# Antibody Fv design against a bacterial anti-sigma factor antagonist

Target, a bacterial anti-sigma factor antagonist: MLTVKSRQHGTATVIEPSGRIDSTTAKEFEQLIAPPLVAGSHRLVVDLSGLEYISSAGLRVFLTAAKQCKSAGGALTLCSASDGVREVFEISGFSSLFGLHDSVEAAVKVFGEATA

Starting Fv, numbered sequentially along each chain: VH: EVQLQESGPSLVKPSQTLSLTCSVTGDSVTYHAWSWIRKFPGNKLEYMGYIFYKGSTYYHPSLKSRISITRDTSKNQYYLQLNSVTTEDTATYYCARISEPYWGQGTSVTVSS VL: DIVLTQSPATLSVTPGDSVSLSCRASQSVLDILHWYQQKSHESPRLLIKYTSMLMSGIPSRFSGSGSGTDFTLSINSVETEDFGMYFCQQASTKNLTFGGGTKLEIK

In silico complex, binder last:
């Protein structure tokens, strides 16, 4: 099961997935984050604290979203991954593409945002 | 800049334990994932296993019963132990960071009587 | 294990030729496939990540394509520095595996 919330933090949009991103939910996740990108919200922070599991299909969604953000002059950053989720990001080489931050506050510094 | 260097014996007898050290400079073994990889005669590469930034490990299923990867964060080093070696374990052994990979130079290990 | 089958095993070419190296996976790895180069007496060097993402500092004559189970590394106008071994590697599972390699050598 997957749920996704979003909120604003300065000029950045924080995406908060909860549950699992696997082969059965990856398409749903992709669709849930697409409106911010279409609406011009290209400064994204994904708060992974509620994410229990991610598969390689889920990693691809992040890669695609990050490329879209970069092409629009923004960025996608990640934070607060559990040990298990971080391990998936590390072995795939994914963390070297984006950086994996300890907190939302650290992640938003990529955009020059003041911390709260 | 990140640098990795393997060290250890070049010759090990069958049934003994192969022990290798990877010394890391320019980064911390408490960040990223750190692996051991070997290249057999005939140029086949094999990921043996890796240790994650908080110390958890993953091992290739075929090696799971005889491999151990550990670290010493105060020395910024991580280690390979491979028990009960046979001549089929003769290979060049590399340590490498998985994410944005940096590789050591490799160390040749021969298992022979 | 996900088996990666590379072909040909050896490719003999003259500098200036354009070549394609094949990597075929035993099951889908999506696009989570990387390409390494290893020259004699050197450690492997990552050329391409995620099928087609060229790493910084790698010449633009290298490119990658494919998806799922069939992948190709292309070298447009081979240079003398390009001779060596090429390996594909998948990271779609925790059990990371390499292909058997293709040797690119001078004719």
């Amino acid at each position: 099961m997957l749920t996704v919330k979003s909120r604003q933090h300065g000029t950045a949009t924080v995406i908060e997935p909860s549950g699992r991103i696997d082969s059965t939910t990856a398409k749903e996740f992709e669709q849930l984050i697409a409106p911010p990108l279409v609406a011009g919200s290209h400064r994204l922070v994904v708060d992974l604290s509620g994410l229990e599991y991610i598969s390689s299909a889920g990693l691809r969604v992040f890669l695609t979203a990050a490329k879209q953000c970069k092409s629009a002059g923004g960025a996608l950053t990640l934070c607060s991954a559990s040990d298990g989720v971080r391990e998936v990001f590390e072995i795939s080489g994914f963390s070297s593409l984006f950086g994996l931050h300890d907190s939302v506050e650290a992640a938003v510094k990529v955009f020059g945002e003041a911390t709260a | 800049e990140v640098q990795l260097q393997e060290s250890g014996p070049s010759l090990v007898k069958p049934s003994q334990t192969l022990s290798l050290t990877c010394s890391v400079t320019g980064d911390s073994v408490t960040y990223h994932a750190w692996s051991w990889i070997r290249k057999f005669p005939g140029n086949k590469l094999e990921y043996m296993g890796y240790i994650f930034y908080k110390g958890s490990t993953y091992y290739h299923p075929s090696l799971k019963s005889r491999i151990s990867i550990t670290r010493d964060t105060s020395k910024n080093q991580y280690y390979l132990q491979l028990n009960s070696v046979t001549t089929e374990d003769t290979a060049t052994y590399y340590c490498a960071r998985i994410s944005e990979p940096y590789w050591g130079q490799g160390t040749s290990v021969t298992v022979s009587s | 294990d996900i088996v990666l089958t590379q072909s040909p095993a050896t490719l003999s070419v003259t500098p200036g030729d354009s070549v394609s190296l094949s990597c075929r996976a035993s099951q889908s790895v999506l696009d989570i496939l990387h390409w390494y180069q290893q020259k004699s007496h050197e450690s492997p060097r990552l050329l391409i990540k995620y099928t087609s993402m060229l790493m910084s500092g790698i010449p633009s004559r290298f490119s990658g394509s494919g998806s799922g189970t069939d992948f190709t590394l292309s070298i447009n106008s081979v240079e003398t520095e390009d001779f060596g071994m090429y390996f594909c590697q998948q990271a779609s599972t925790k059990n990371l595996t390499f292909g058997g390699g293709t040797k690119l050598e001078i004719k």

All structures and binding effects described here are computed predictions; none has been measured.

1. The first mutant is L:S92K + L:L96W (H: and L: mark the binder's heavy and light chains; target residues have no prefix). In the starting design, L:S92 grazes S56 and L:L96 only just reaches I91. Predicted binding is much weaker, so both replacements are dropped. The mutant cannot be placed reliably on the target, leaving no contacts to interpret, though one or both larger side chains may crowd the interface.

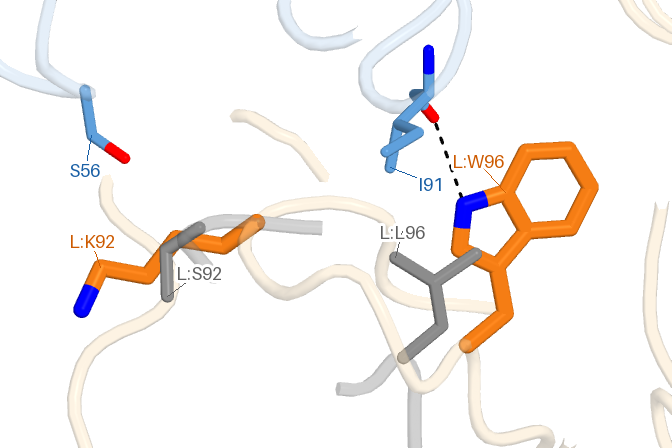
L:S92K + L:L96W near S56 and I91, with old side chains in gray, new ones in orange and target residues in blue. The close-ups each come from a single predicted structure, whose polar contacts are dashed; some don't hold up in repeat predictions, and the text doesn't count them.

2. H:I98Y + L:I32L changes two isoleucines: H:I98 in CDR-H3 rests against I91, and L:I32 in CDR-L1 against S56. The modelled interaction gets far weaker, and the starting design stays. No dependable binding geometry emerges. Tyrosine may be too bulky beside I91, but its effect cannot be separated from the leucine's.

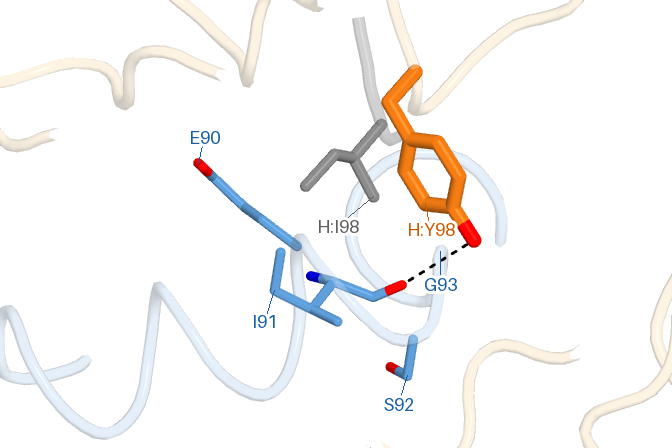
H:I98Y with target residues E90, I91, S92 and G93.

3. In H:Y53I + L:I32M, the outgoing CDR-H2 tyrosine hydrogen-bonds to D83 and leans on R86, while L:I32 touches S56. Predicted binding is stronger, making this the best design so far. H:I53 lies against E90 and hydrogen-bonds to it through the binder's backbone, and L:M32 reaches L59 and F94. H:F52 also meets E90, H:K54 gives up its D83 salt bridge and sits against the like-charged R86, and L:K49 loses its bond to S96. The new hydrophobic packing and E90 contacts plausibly outweigh these costs, though neither replacement can take sole credit.

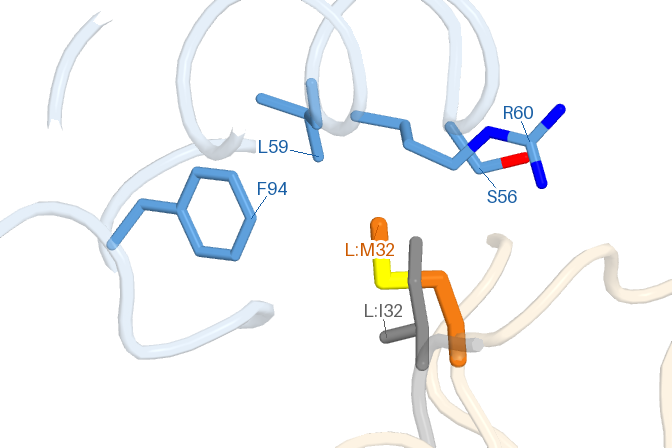
L:I32M among target residues S56, L59, R60 and F94.

4. H:I53S + L:K49T replaces the isoleucine against E90 and a framework lysine that now has no lasting target contact. The modelled interaction gets stronger, and both replacements are carried forward. H:S53 keeps the backbone hydrogen bond to E90 and adds one from its hydroxyl, while H:S99 gains a bond to S96. L:T49 has no stable partner on the target. A small hydrogen-bond donor probably suits the carboxylate better than isoleucine does, although the framework change could help indirectly.

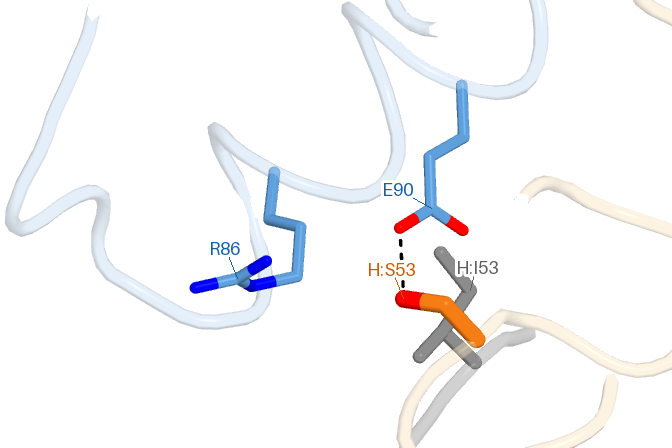
H:I53S beside target residues R86 and E90.

5. Next comes L:Y50D + L:K94N. In CDR-L2, L:Y50 covers L63 and F94 and hydrogen-bonds to the S92 backbone; in CDR-L3, L:K94 forms a salt bridge with E87. Predicted binding is weaker, so the pair is set aside. L:D50 retains only the F94 contact, L:N94 just brushes I91, and H:S99 switches a hydrogen bond from S96 to S95. Putting a charge against a hydrophobic patch and removing the salt bridge are both plausible causes.

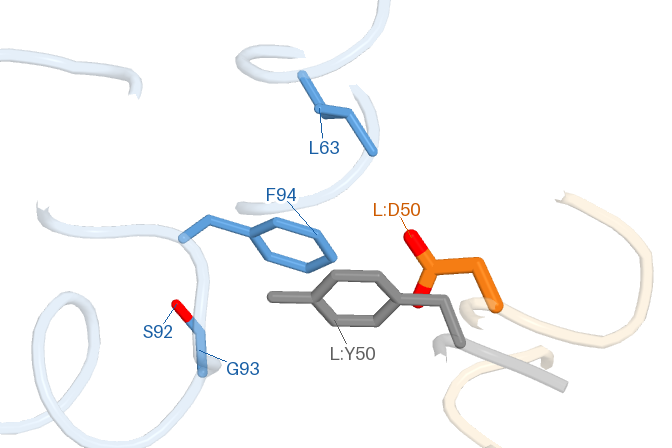
L:Y50D with target residues L63, S92, G93 and F94.

6. H:A33I + H:S99I alters a CDR-H1 alanine that touches E90 and a CDR-H3 serine that nestles against G93, hydrogen-bonding to the G93 and S96 backbones and the S96 side chain. The result is a much weaker modelled interaction, and neither replacement is kept. H:I33 contacts E90 and I91, while H:I99 touches G93 without the serine's hydrogen bonds. L:L30 reaches R60, but the H:S53 backbone bond to E90 and the L:D31 salt bridge to R60 disappear. The added bulk may shift the binder as well as strip away polar contacts.

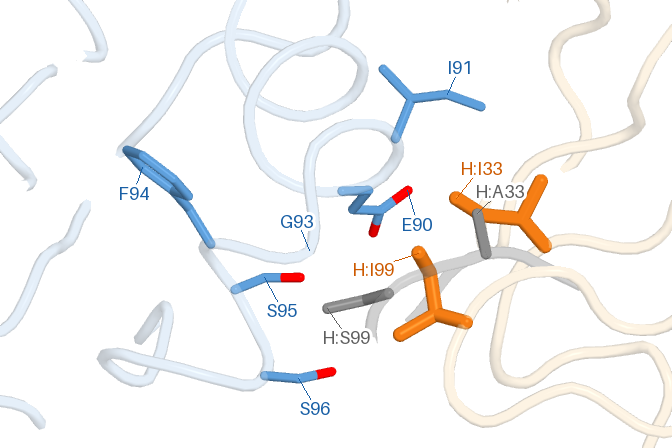
H:A33I + H:S99I along target residues E90, I91, G93 and S96.

7. H:Y50K is a single replacement of a CDR-H2 tyrosine that sits against I91. Predicted binding is far weaker, and the tyrosine stays. The lysine hydrogen-bonds to the I91 backbone instead of packing there. Although H:H32 gains a bond to S96, H:S99 loses one, H:I98 leaves I91, and the L:K94 salt bridge to E87 breaks. The ring appears to support a hydrophobic cluster around I91 on which neighbouring contacts depend.

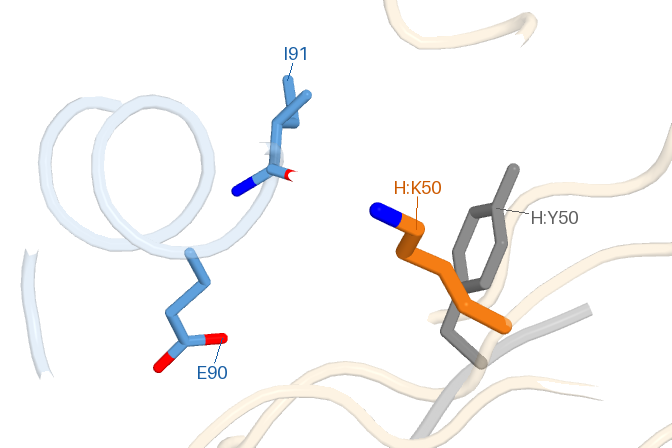
H:Y50K next to target residues E90 and I91.

8. H:S53R + L:L96M exchanges the serine bonded to E90 and a CDR-L3 leucine now resting on I91. Against the best design so far, the modelled interaction gets much weaker, and the mutant is discarded. L:M96 still contacts I91. H:R53 abandons E90 and forms a salt bridge with D102, but presses against R86, which H:K54 no longer touches. Losing the E90 bonds while bringing arginines together is a likely cost, though the methionine may contribute.

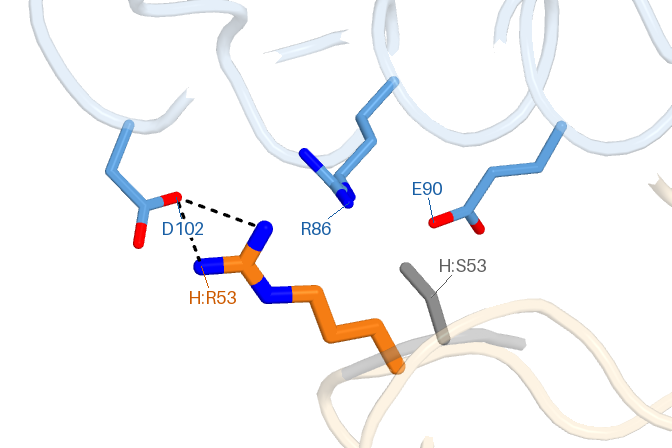
H:S53R with target residues R86, E90 and D102.

9. H:A33Y + H:S99T revisits the alanine against E90 and the serine bonded to G93 and S96. Predicted binding is much weaker, so both original residues remain. The prediction settles on no trustworthy arrangement of the complex, so contacts cannot explain the result. Threonine preserves a hydroxyl, but as in mutant 6 both side chains grow, suggesting that at least one site has little spare room.

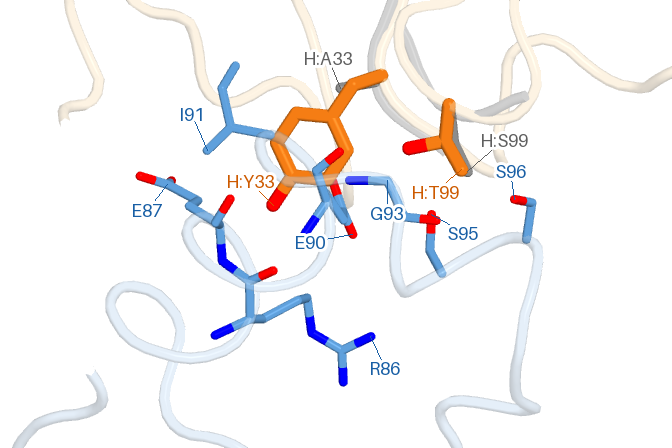
H:A33Y + H:S99T laid onto the earlier design's pose, near target residues E90, I91, G93 and S96.

10. L:V29L + L:Y50L pairs a CDR-L1 valine that lacks consistent target contact with the tyrosine that covers L63 and F94 and bonds to the S92 backbone. Predicted binding is essentially unchanged, and the best design so far is retained. L:L29 skims S56, while L:L50 keeps both hydrophobic contacts without the hydrogen bond. Read alongside mutant 5, this suggests that nonpolar coverage matters more here than the tyrosine hydroxyl.

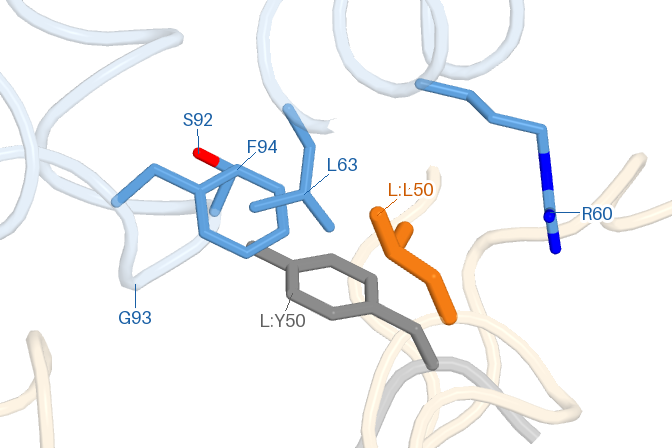
L:Y50L near target residues L63, S92 and F94.

11. In H:F52L + H:S99N, the old CDR-H2 phenylalanine lies across E87 and I91, and the serine hydrogen-bonds to G93 and S96. The modelled interaction gets weaker, and the pair is dropped. H:L52 touches the same residues as the ring did. H:N99 bonds to the I91 backbone in place of the serine's partners, and H:E100 picks up S96. Either the rearranged hydrogen bonds or leucine's smaller surface could be responsible.

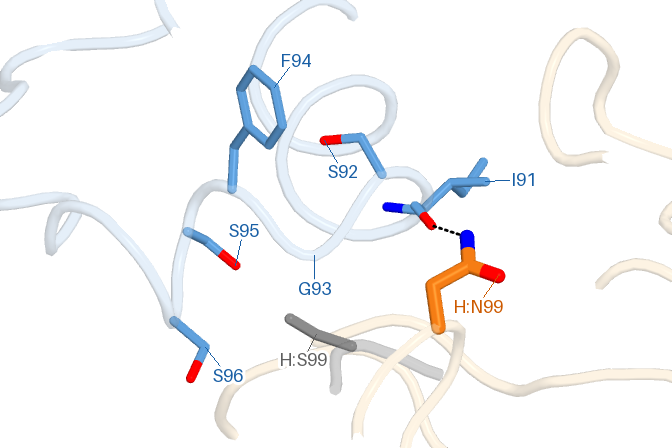
H:S99N beside the target stretch from I91 to S96.

12. H:F52K changes only the phenylalanine spanning E87 and I91. Predicted binding is weaker, so H:F52 is kept. The lysine lies along E87 and forms a salt bridge with it, and the H:E100 backbone bonds to S96, but the ring's contact with I91 is gone. An ion pair seems a poor trade for aromatic packing at this site.

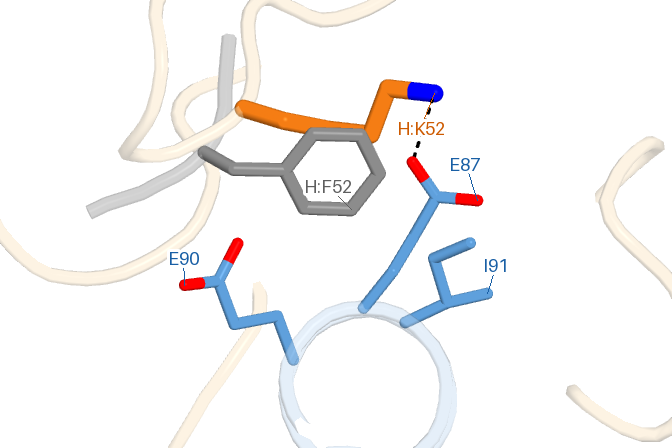
H:F52K with target residues E87, E90 and I91.

13. H:F52M + L:K94Y replaces that same ring over E87 and I91, together with the lysine salt-bridged to E87. This mutant has a weaker modelled interaction and is not adopted. H:M52 preserves both contacts, while L:Y94 touches E87 and I91 and offers E87 a neutral hydrogen bond. The lost charge pairing may matter, or flexible methionine may fit less snugly than a flat ring.

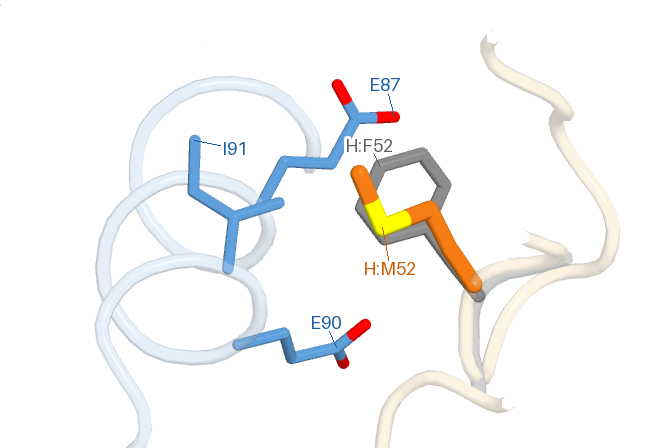
H:F52M facing target residues E87, E90 and I91.

14. H:Y31L + H:Y50R removes two tyrosines: H:Y31 in CDR-H1 has no persistent target contact, and H:Y50 rests on I91. Predicted binding is weaker, leaving the best design so far in place. H:L31 grazes E90 and H:R50 maintains contact with I91, but the L:K94 salt bridge to E87 breaks, as in mutant 7. That repeat suggests a positive charge in place of H:Y50 disturbs the ion pair.

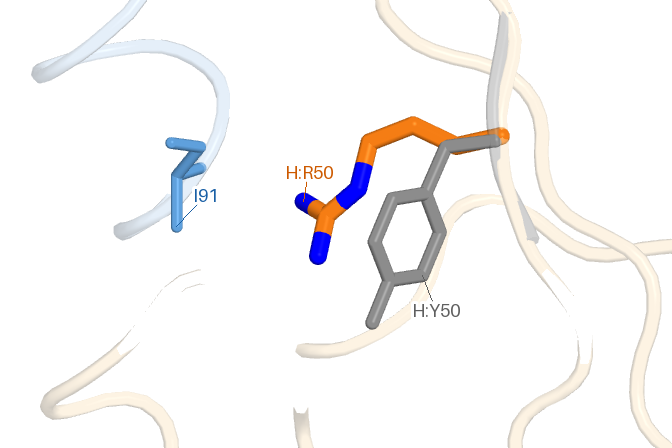
H:Y50R at target residue I91, with the old binder laid onto the new pose.

15. L:D31F replaces a CDR-L1 aspartate that lies against R60 and forms a salt bridge with it. The modelled interaction gets stronger, and the replacement is kept. L:F31 still contacts R60 and extends to L59 and L63, while the L:S92 backbone gains a hydrogen bond to S56. Covering the hydrophobic face of this helix is apparently worth more than the salt bridge.

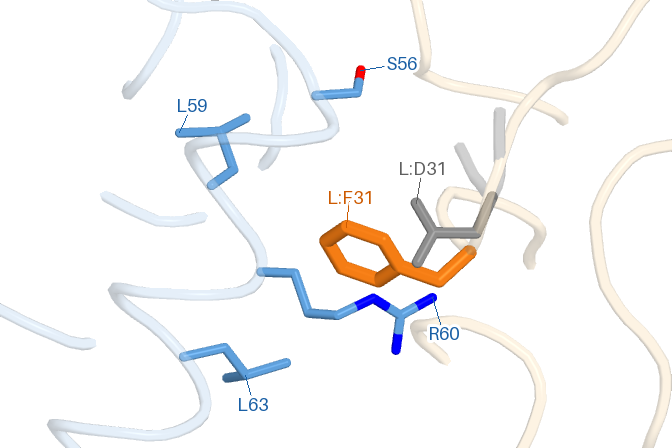
L:D31F among target residues S56, L59, R60 and L63.

The best design overall is mutant 15, which carries H:Y53S + L:D31F + L:I32M + L:K49T relative to the start. Its predicted binding is much stronger than the starting design's, and its interface is modelled with confidence.

Final sequence: VH: EVQLQESGPSLVKPSQTLSLTCSVTGDSVTYHAWSWIRKFPGNKLEYMGYIFSKGSTYYHPSLKSRISITRDTSKNQYYLQLNSVTTEDTATYYCARISEPYWGQGTSVTVSS VL: DIVLTQSPATLSVTPGDSVSLSCRASQSVLFMLHWYQQKSHESPRLLITYTSMLMSGIPSRFSGSGSGTDFTLSINSVETEDFGMYFCQQASTKNLTFGGGTKLEIK

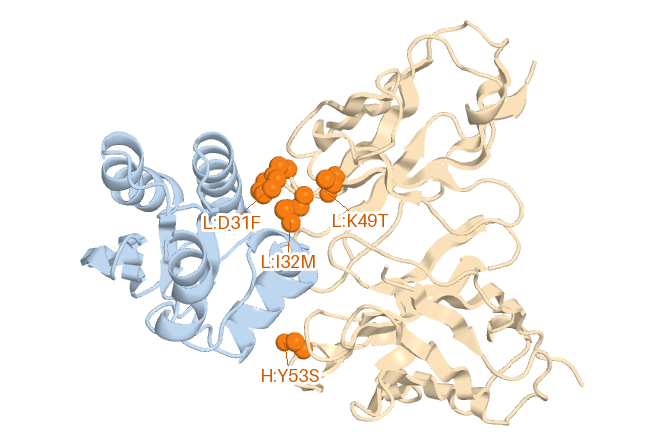
The whole final complex, with the target in pale blue, the binder in pale orange and side chains that differ from the start as orange spheres.

The predictions favor nonpolar coverage of two target regions. Around I91, they favor keeping aromatic H:Y50 and H:F52 alongside aliphatic H:I98 and L:L96; the evidence is clearest for the rings, each of which is also replaced alone. Across L59, L63 and F94, they favor L:F31 and a hydrophobic residue at L:50, where leucine appears to serve about as well as tyrosine. L:M32, which ends up against S92, and L:T49 arrive with other replacements, so their separate value is unknown.

At the polar contacts, the predictions favor small hydroxyl side chains, H:S53 for E90 and H:S99 for G93 and S96, with L:K94 pairing with E87. These preferences rest on double mutants. The models argue against positive charge at H:50 and H:52 and, less directly, against arginine at H:53, aspartate at L:50, and extra bulk at H:33, H:98, H:99 or L:96. Where a salt bridge competes with aromatic packing, as at H:52 and L:31, they favor the ring.